Mutating a minibinder against a DUF3077 domain-containing protein

The target was a DUF3077 domain-containing protein from a Candidatus Competibacteraceae bacterium.

Target sequence: MTDHSNSNPGRKPVAEMPLPPTQEPGCGDLHQARITLEHELGLAQHASRSAVDILQQALYLMQQIESGNKPTKLLSTVADHIRSALALLDNEVTRD

Starting binder sequence: SRMRRKLRRLANQLDRILERVEIAAPAAAEGAKRSEEAAQRALREVGFVEIREDLERVIDGLAN

Modelled complex:
Amino acid sequence: MTDHSNSNPGRKPVAEMPLPPTQEPGCGDLHQARITLEHELGLAQHASRSAVDILQQALYLMQQIESGNKPTKLLSTVADHIRSALALLDNEVTRD
Amino acid sequence: SRMRRKLRRLANQLDRILERVEIAAPAAAEGAKRSEEAAQRALREVGFVEIREDLERVIDGLAN
Repeated sequence: MTDHSNSNPGRKPVAEMPLPPTQEPGCGDLHQARITLEHELGLAQHASRSAVDILQQALYLMQQIESGNKPTKLLSTVADHIRSALALLDNEVTRD
Repeated sequence: SRMRRKLRRLANQLDRILERVEIAAPAAAEGAKRSEEAAQRALREVGFVEIREDLERVIDGLAN
């Protein structure tokens, strides 16, 4: 129970350099770009669905306030919901 | 995108509405019920329904 083998046994941990080893010009680079794009698309689709869910909560709350079933002070919560959805959408793809 | 601009506008509009509602419904000594009734009147006067309808359209655009 006293074995602290978390240090590098030998010089093996230098396995991954900051270099991007190109396997094949037409296959390796395009494959990696495709994997990255597919991952980013999946994250964007999840963020969009999460944003819609949050906006639907905001809409429900607006309808309750409009009907008089909930107090008007909850408008700040509605705005918070909209801004949370914006944050999800802003993290999507378009940072530039 | 157009949808993000609309959402940003809607959130800013709600902030402005809340400020105006609070001005129009001062803390009354008669209690929260009468202050809330004044706030509800102010909501209707500032066009809250139109803002809610705008949010509905944004949701529809994002979901479809």

All structures and changes in binding described here were predicted, not measured.

1. The L18F+E36I variant was predicted to bind far less avidly than the starting baseline. Binder L18 had rested against target L75 and S76, while binder E36 had touched target P71 and hydrogen-bonded to T72. The variant could not be placed reliably, so the added bulk at 18 and the lost polar group at 36 were both possible causes.

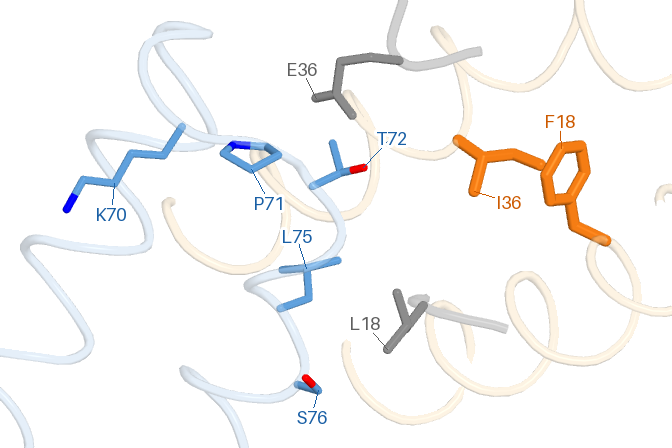
L18F+E36I laid onto the earlier pose near target P71, T72, L75 and S76, with old side chains gray, new ones orange and target residues blue. Only one of the repeated predictions is pictured each time, with dashes for its possible hydrogen bonds; the text follows the consensus of the predictions, so the two can differ.

2. Modelled engagement of the target by L7V+V21T intensified, and this variant became the baseline. In binder helix 1, the smaller V7 kept target L86 and exchanged L55 and I82 for L89, while T21 lost a marginal contact with target T72. Binder R52 and E56 also reached target Q63, so the benefit may have been indirect, and neither mutation could be credited alone.

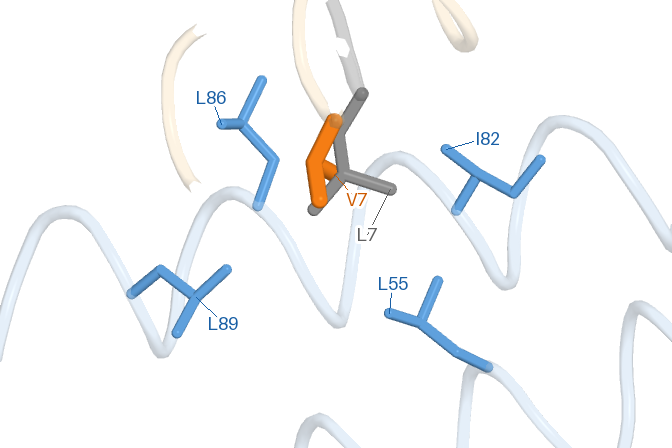
L7V with target L55, I82, L86 and L89.

3. Predicted binding after R8L+F48E deteriorated sharply, leaving no dependable model of the complex. Binder R8 had formed a salt bridge with target D90, and F48, in binder helix 3, had nestled among target M62, I65, E66 and L75. Leucine could not supply that bridge, and glutamate probably suited neither the hydrophobic patch nor its acidic neighbour.

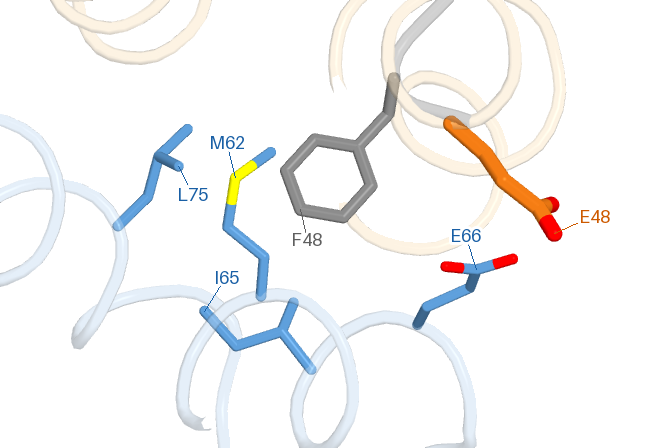
F48E laid onto the earlier pose beside target M62, I65, E66 and L75.

4. R8K+I59G was expected to lower affinity. Binder K8 still touched target L86 but, despite its positive charge, lost the bridge to D90. In helix 3, binder I59 had covered target L55, Q56 and L59, whereas glycine only grazed V52 and L55. Either loss could have mattered, as could glycine's tendency to loosen helices.

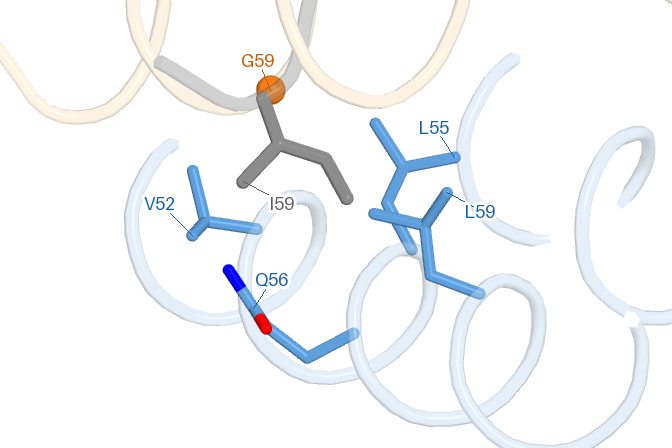
I59G with target V52, L55, Q56 and L59.

5. With A39G+I59E in place, the binder underperformed the baseline in the predictions. G39, in binder helix 2, nearly let go of target T72. Binder E59 retained isoleucine's partners, added target V52 and hydrogen-bonded to Q56. These extra contacts may not have repaid the cost of putting a charge among leucines, although the glycine could also have been responsible.

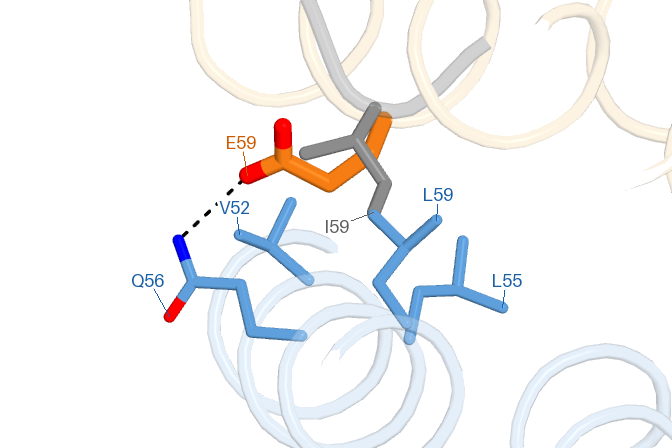
I59E with target V52, L55, Q56 and L59.

6. The L43R+I59Y variant was predicted to bind far less avidly than the baseline. Binder L43 had leaned on target T72, and binder I59 on target L55, Q56 and L59. No trustworthy arrangement emerged for the variant; plausibly a long charged chain or a bulky ring fitted poorly where aliphatic residues had sat.

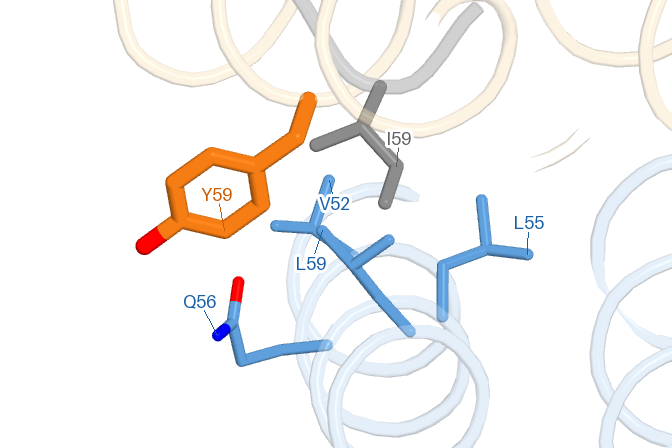
I59Y with target V52, L55, Q56 and L59.

7. Computed engagement by I17V+E30R intensified, and both helix 1 mutations joined the baseline. Binder position 17 only brushed target L75 before and after, and position 30 had no lasting partner on the target with either charge. The contacts did not explain the gain.

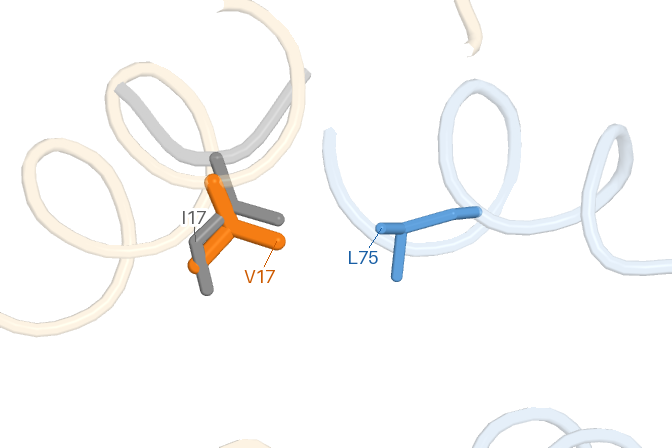
I17V with target L75.

8. Predicted binding after V7L+N12R deteriorated. Binder L7 regained target L55 and I82 in place of L89, but R12 lost the hydrogen bond that asparagine had made to target R83, perhaps because the two arginines repelled each other. Binder L14 also withdrew from target L75 and I82. The effects of the two mutations could not be separated.

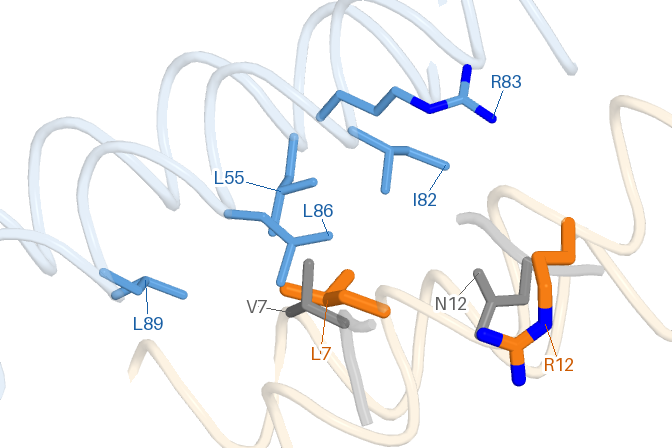
V7L+N12R with target L55, I82, R83, L86 and L89.

9. L55I+V58E was expected to lower affinity greatly. Binder L55, in helix 3, had fitted against target L55, A58 and L59; isoleucine met target M62 instead. Binder E58 lost valine's faint contact with target L55, and helix 1 lost contacts with target S76 and R83. Altered branching at 55, or a charge near the hydrophobic face, may have disturbed the wider fit.

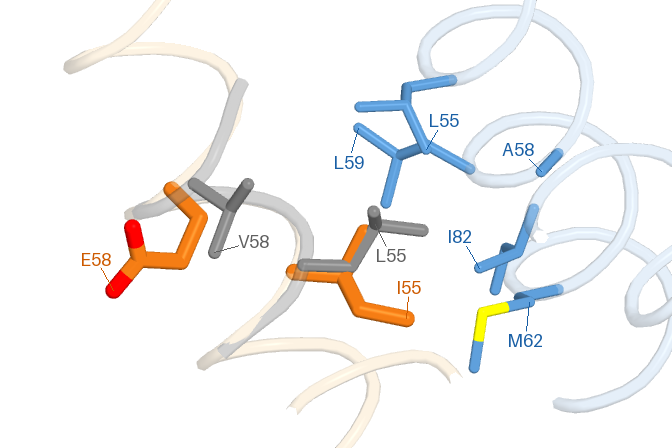
L55I+V58E with target L55, A58, L59, M62 and I82.

10. With D15S+D60E in place, the binder roughly matched the baseline in predicted binding. Binder S15 gave up aspartate's salt bridge to target R83, while position 60 stayed clear of the target. That bridge appeared dispensable, as can happen when water solvates the separated charges well.

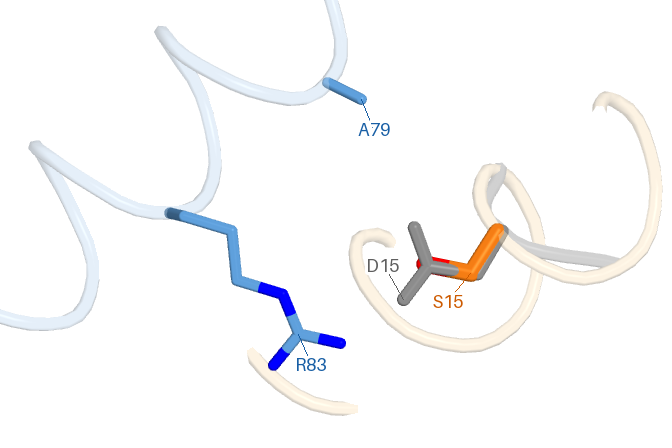
D15S with target A79 and R83.

11. The A39N+F48I variant was predicted to bind about as well as the baseline and was not carried forward. Binder N39 added a hydrogen bond to target T72. Binder I48 lost target I65 but held M62, E66 and L75, suggesting that another hydrophobic residue could replace the ring, unless the new bond concealed a cost.

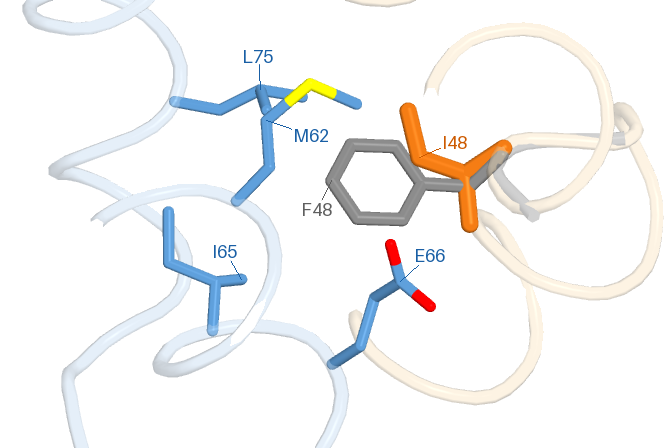
F48I with target M62, I65, E66 and L75.

12. Modelled engagement by E36D+F48Q waned markedly. In helix 2, binder D36 lost glutamate's hold on target P71 and T72. Binder Q48 retained only target E66, leaving M62, I65 and L75. A polar amide was probably a poor cover for this hydrophobic patch, though both sites had lost contacts.

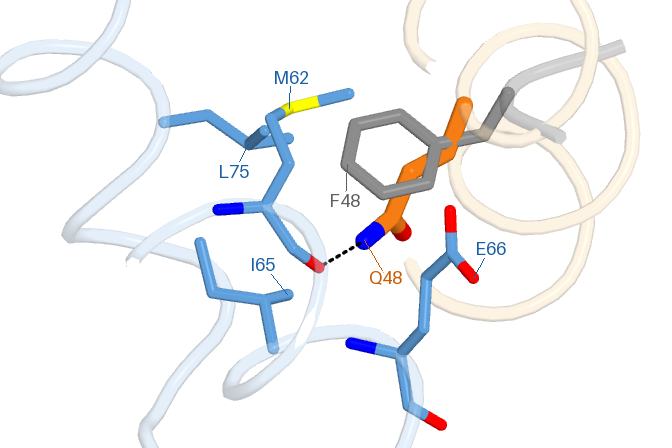
F48Q with target M62, I65, E66 and L75.

13. Predicted binding after E36H+Q40L deteriorated. Binder H36 gave up the hydrogen bonds to target T72 and bonded to the backbone of target I65, as binder Q40 had previously done. Binder L40, whose side chain could not hydrogen-bond, lay against target E66. Both positions had thus left target T72, which may have loosened helix 2.

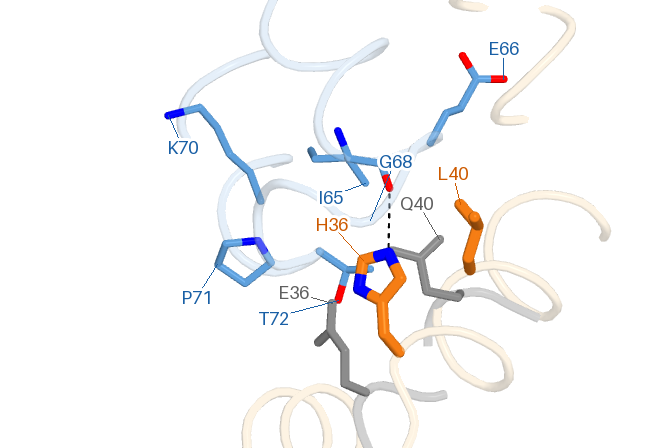
E36H+Q40L with target I65, E66, G68, P71 and T72.

14. E36D+E56Q was expected to leave affinity essentially intact, and the baseline stood. This time binder D36 preserved the hydrogen bonds to target T72, and binder Q56 touched target L59 as glutamate had. The shorter acid was tolerated here, which pointed to F48Q as the likelier cause of the decline in trial 12.

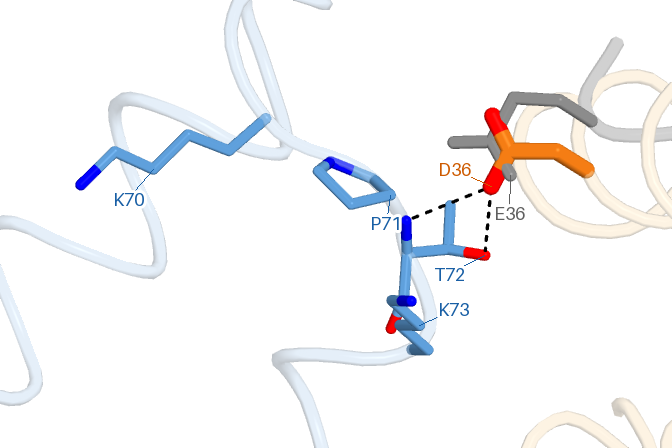
E36D with target K70, P71, T72 and K73.

15. With R8Y+A24L in place, the binder underperformed the baseline in computed binding. Binder Y8 stayed against target L86 but could not form the salt bridge to D90, and binder L24 lost alanine's slight contact with target S76. Together with trials 3 and 4, this suggested a role for arginine at 8, although it was never mutated alone.

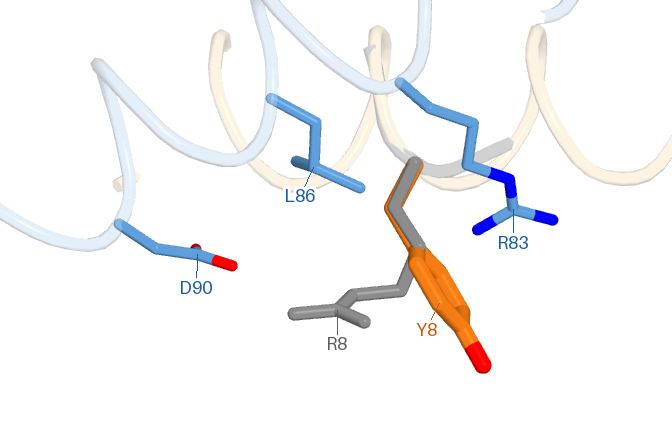
R8Y with target R83, L86 and D90.

16. The A11K+R52P variant was predicted to bind about as well as the baseline, which was retained. Binder P52 kept target M62 but lost L59, Q63 and the salt bridge to E66. The binder moved on the target: K11 left target R83 for L89 and a bridge to D90, while binder R4 switched from target D90 to D96. These new pairings may have offset the losses and proline's usual strain on a helix.

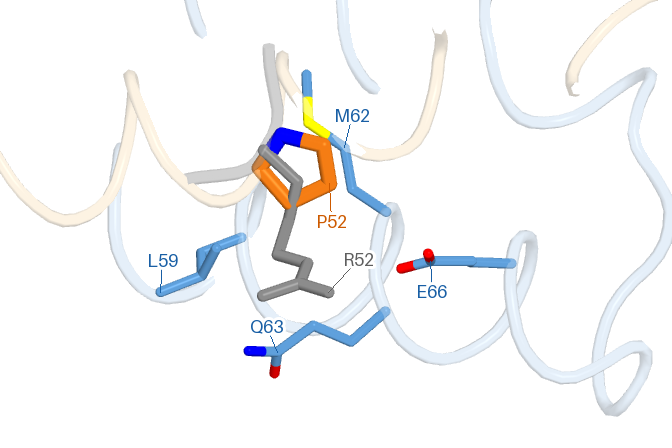
R52P with target L59, M62, Q63 and E66.

17. Modelled engagement by V7L+E36P intensified, making this variant the baseline. The binder settled into a different position, with L7 against target A44 instead of L86 and L89, and binder P36 released target P71 and T72. Binder M3 also reached target A44, binder R8 met target V93, and binder R4 traded its bridge to target D90 for a hydrogen bond to the R95 backbone. Since V7L had accompanied a decline in trial 8, the gain probably reflected the new arrangement more than leucine itself.

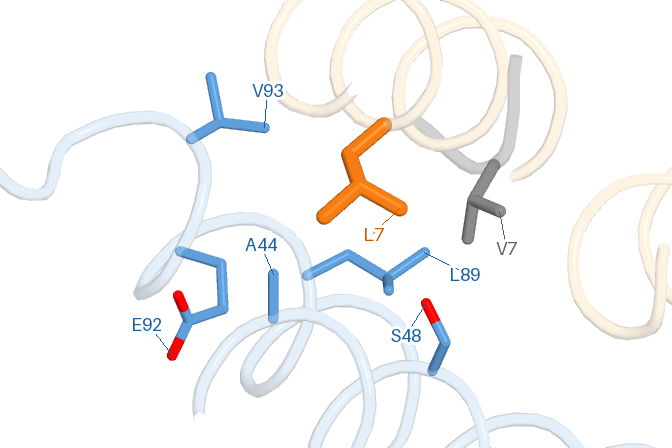
V7L, with the old binder laid onto the new pose, near target A44, S48, L89, E92 and V93.

18. Predicted binding after L18Q+I51E deteriorated severely. Binder L18 had sat against target A79, I82 and R83; glutamine instead hydrogen-bonded to the target backbone at K73 and S76. Binder E51 kept only a trace of isoleucine's contact with target M62. The binder moved again, losing contacts gained in trial 17, which suggested that hydrophobic packing at one or both sites had supported that arrangement.

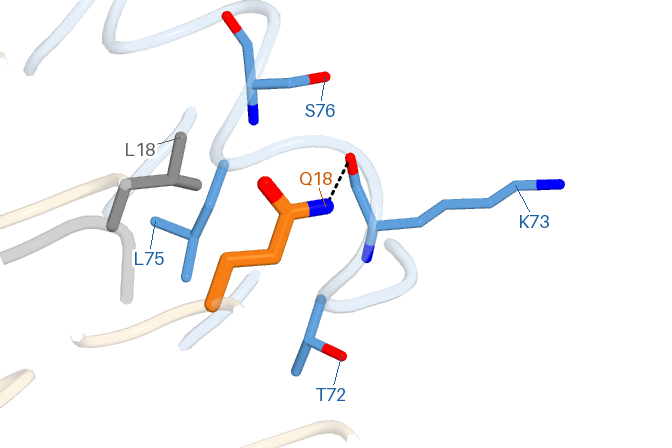
L18Q, with the old binder laid onto the new pose, near target T72, K73, L75 and S76.

19. L43N+I51M was expected to lower affinity greatly. Binder N43 left target T72 to hydrogen-bond with the E66 backbone, and binder M51, though still hydrophobic, scarcely reached target M62. The binder was displaced, with R4 returning to target D90. Shape at 51 may have mattered as well as polarity at 43, but neither was isolated.

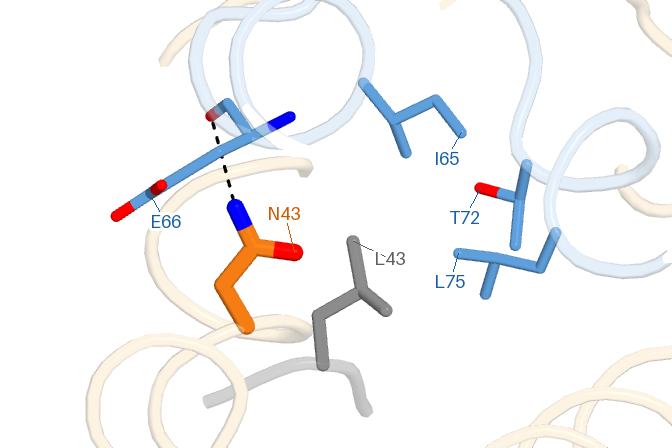
L43N with target I65, E66, T72 and L75.

The best design came from trial 17 and carried I17V+V21T+E30R+E36P, position 7 having returned to leucine. It was predicted to bind far better than the start, and its interface was modelled with confidence.

Final binder sequence: SRMRRKLRRLANQLDRVLERTEIAAPAAARGAKRSPEAAQRALREVGFVEIREDLERVIDGLAN

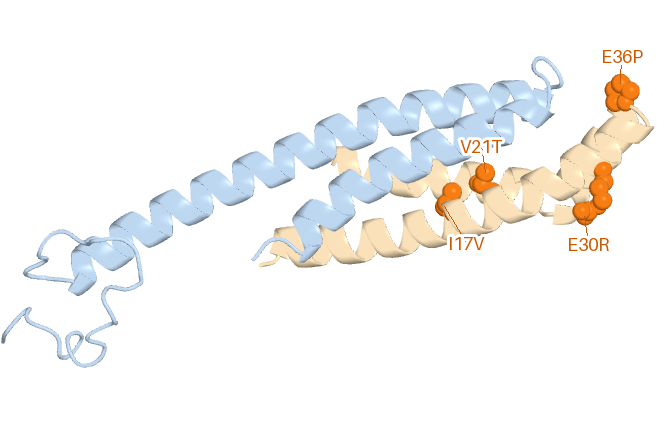
The final complex, with the target pale blue, the binder pale orange and side chains that differ from the start as orange spheres.

For this target, the predictions favored a closely fitted hydrophobic face, although paired mutations made each single-position preference an inference. In binder helix 3, F48 covered target M62, I65 and L75, binder I51 met target M62, and binder L55 and I59 lay over target L55 and L59. In helix 1, binder L14 and L18 covered the surface around target I82, while binder M3 and L7 reached target A44. Binder L43 contributed from helix 2, against target T72.

Polar contacts completed the favored interface: binder R4, E22 and R52 formed salt bridges with target D96, R83 and E66, respectively, and binder Q40 hydrogen-bonded to the backbone of target I65. Arginine also appeared preferable at binder position 8, whereas the original polar bonds of binder D15 and E36 could be given up. The predictions disfavored variants with polar or charged residues at binder positions 18, 43, 48, 51, 58 or 59, even when new hydrogen bonds formed, and those with glycine at 39 or 59. Isoleucine appeared tolerable at 48, but at 18, 51, 55 and 59 the predictions favored keeping the original aliphatic shapes.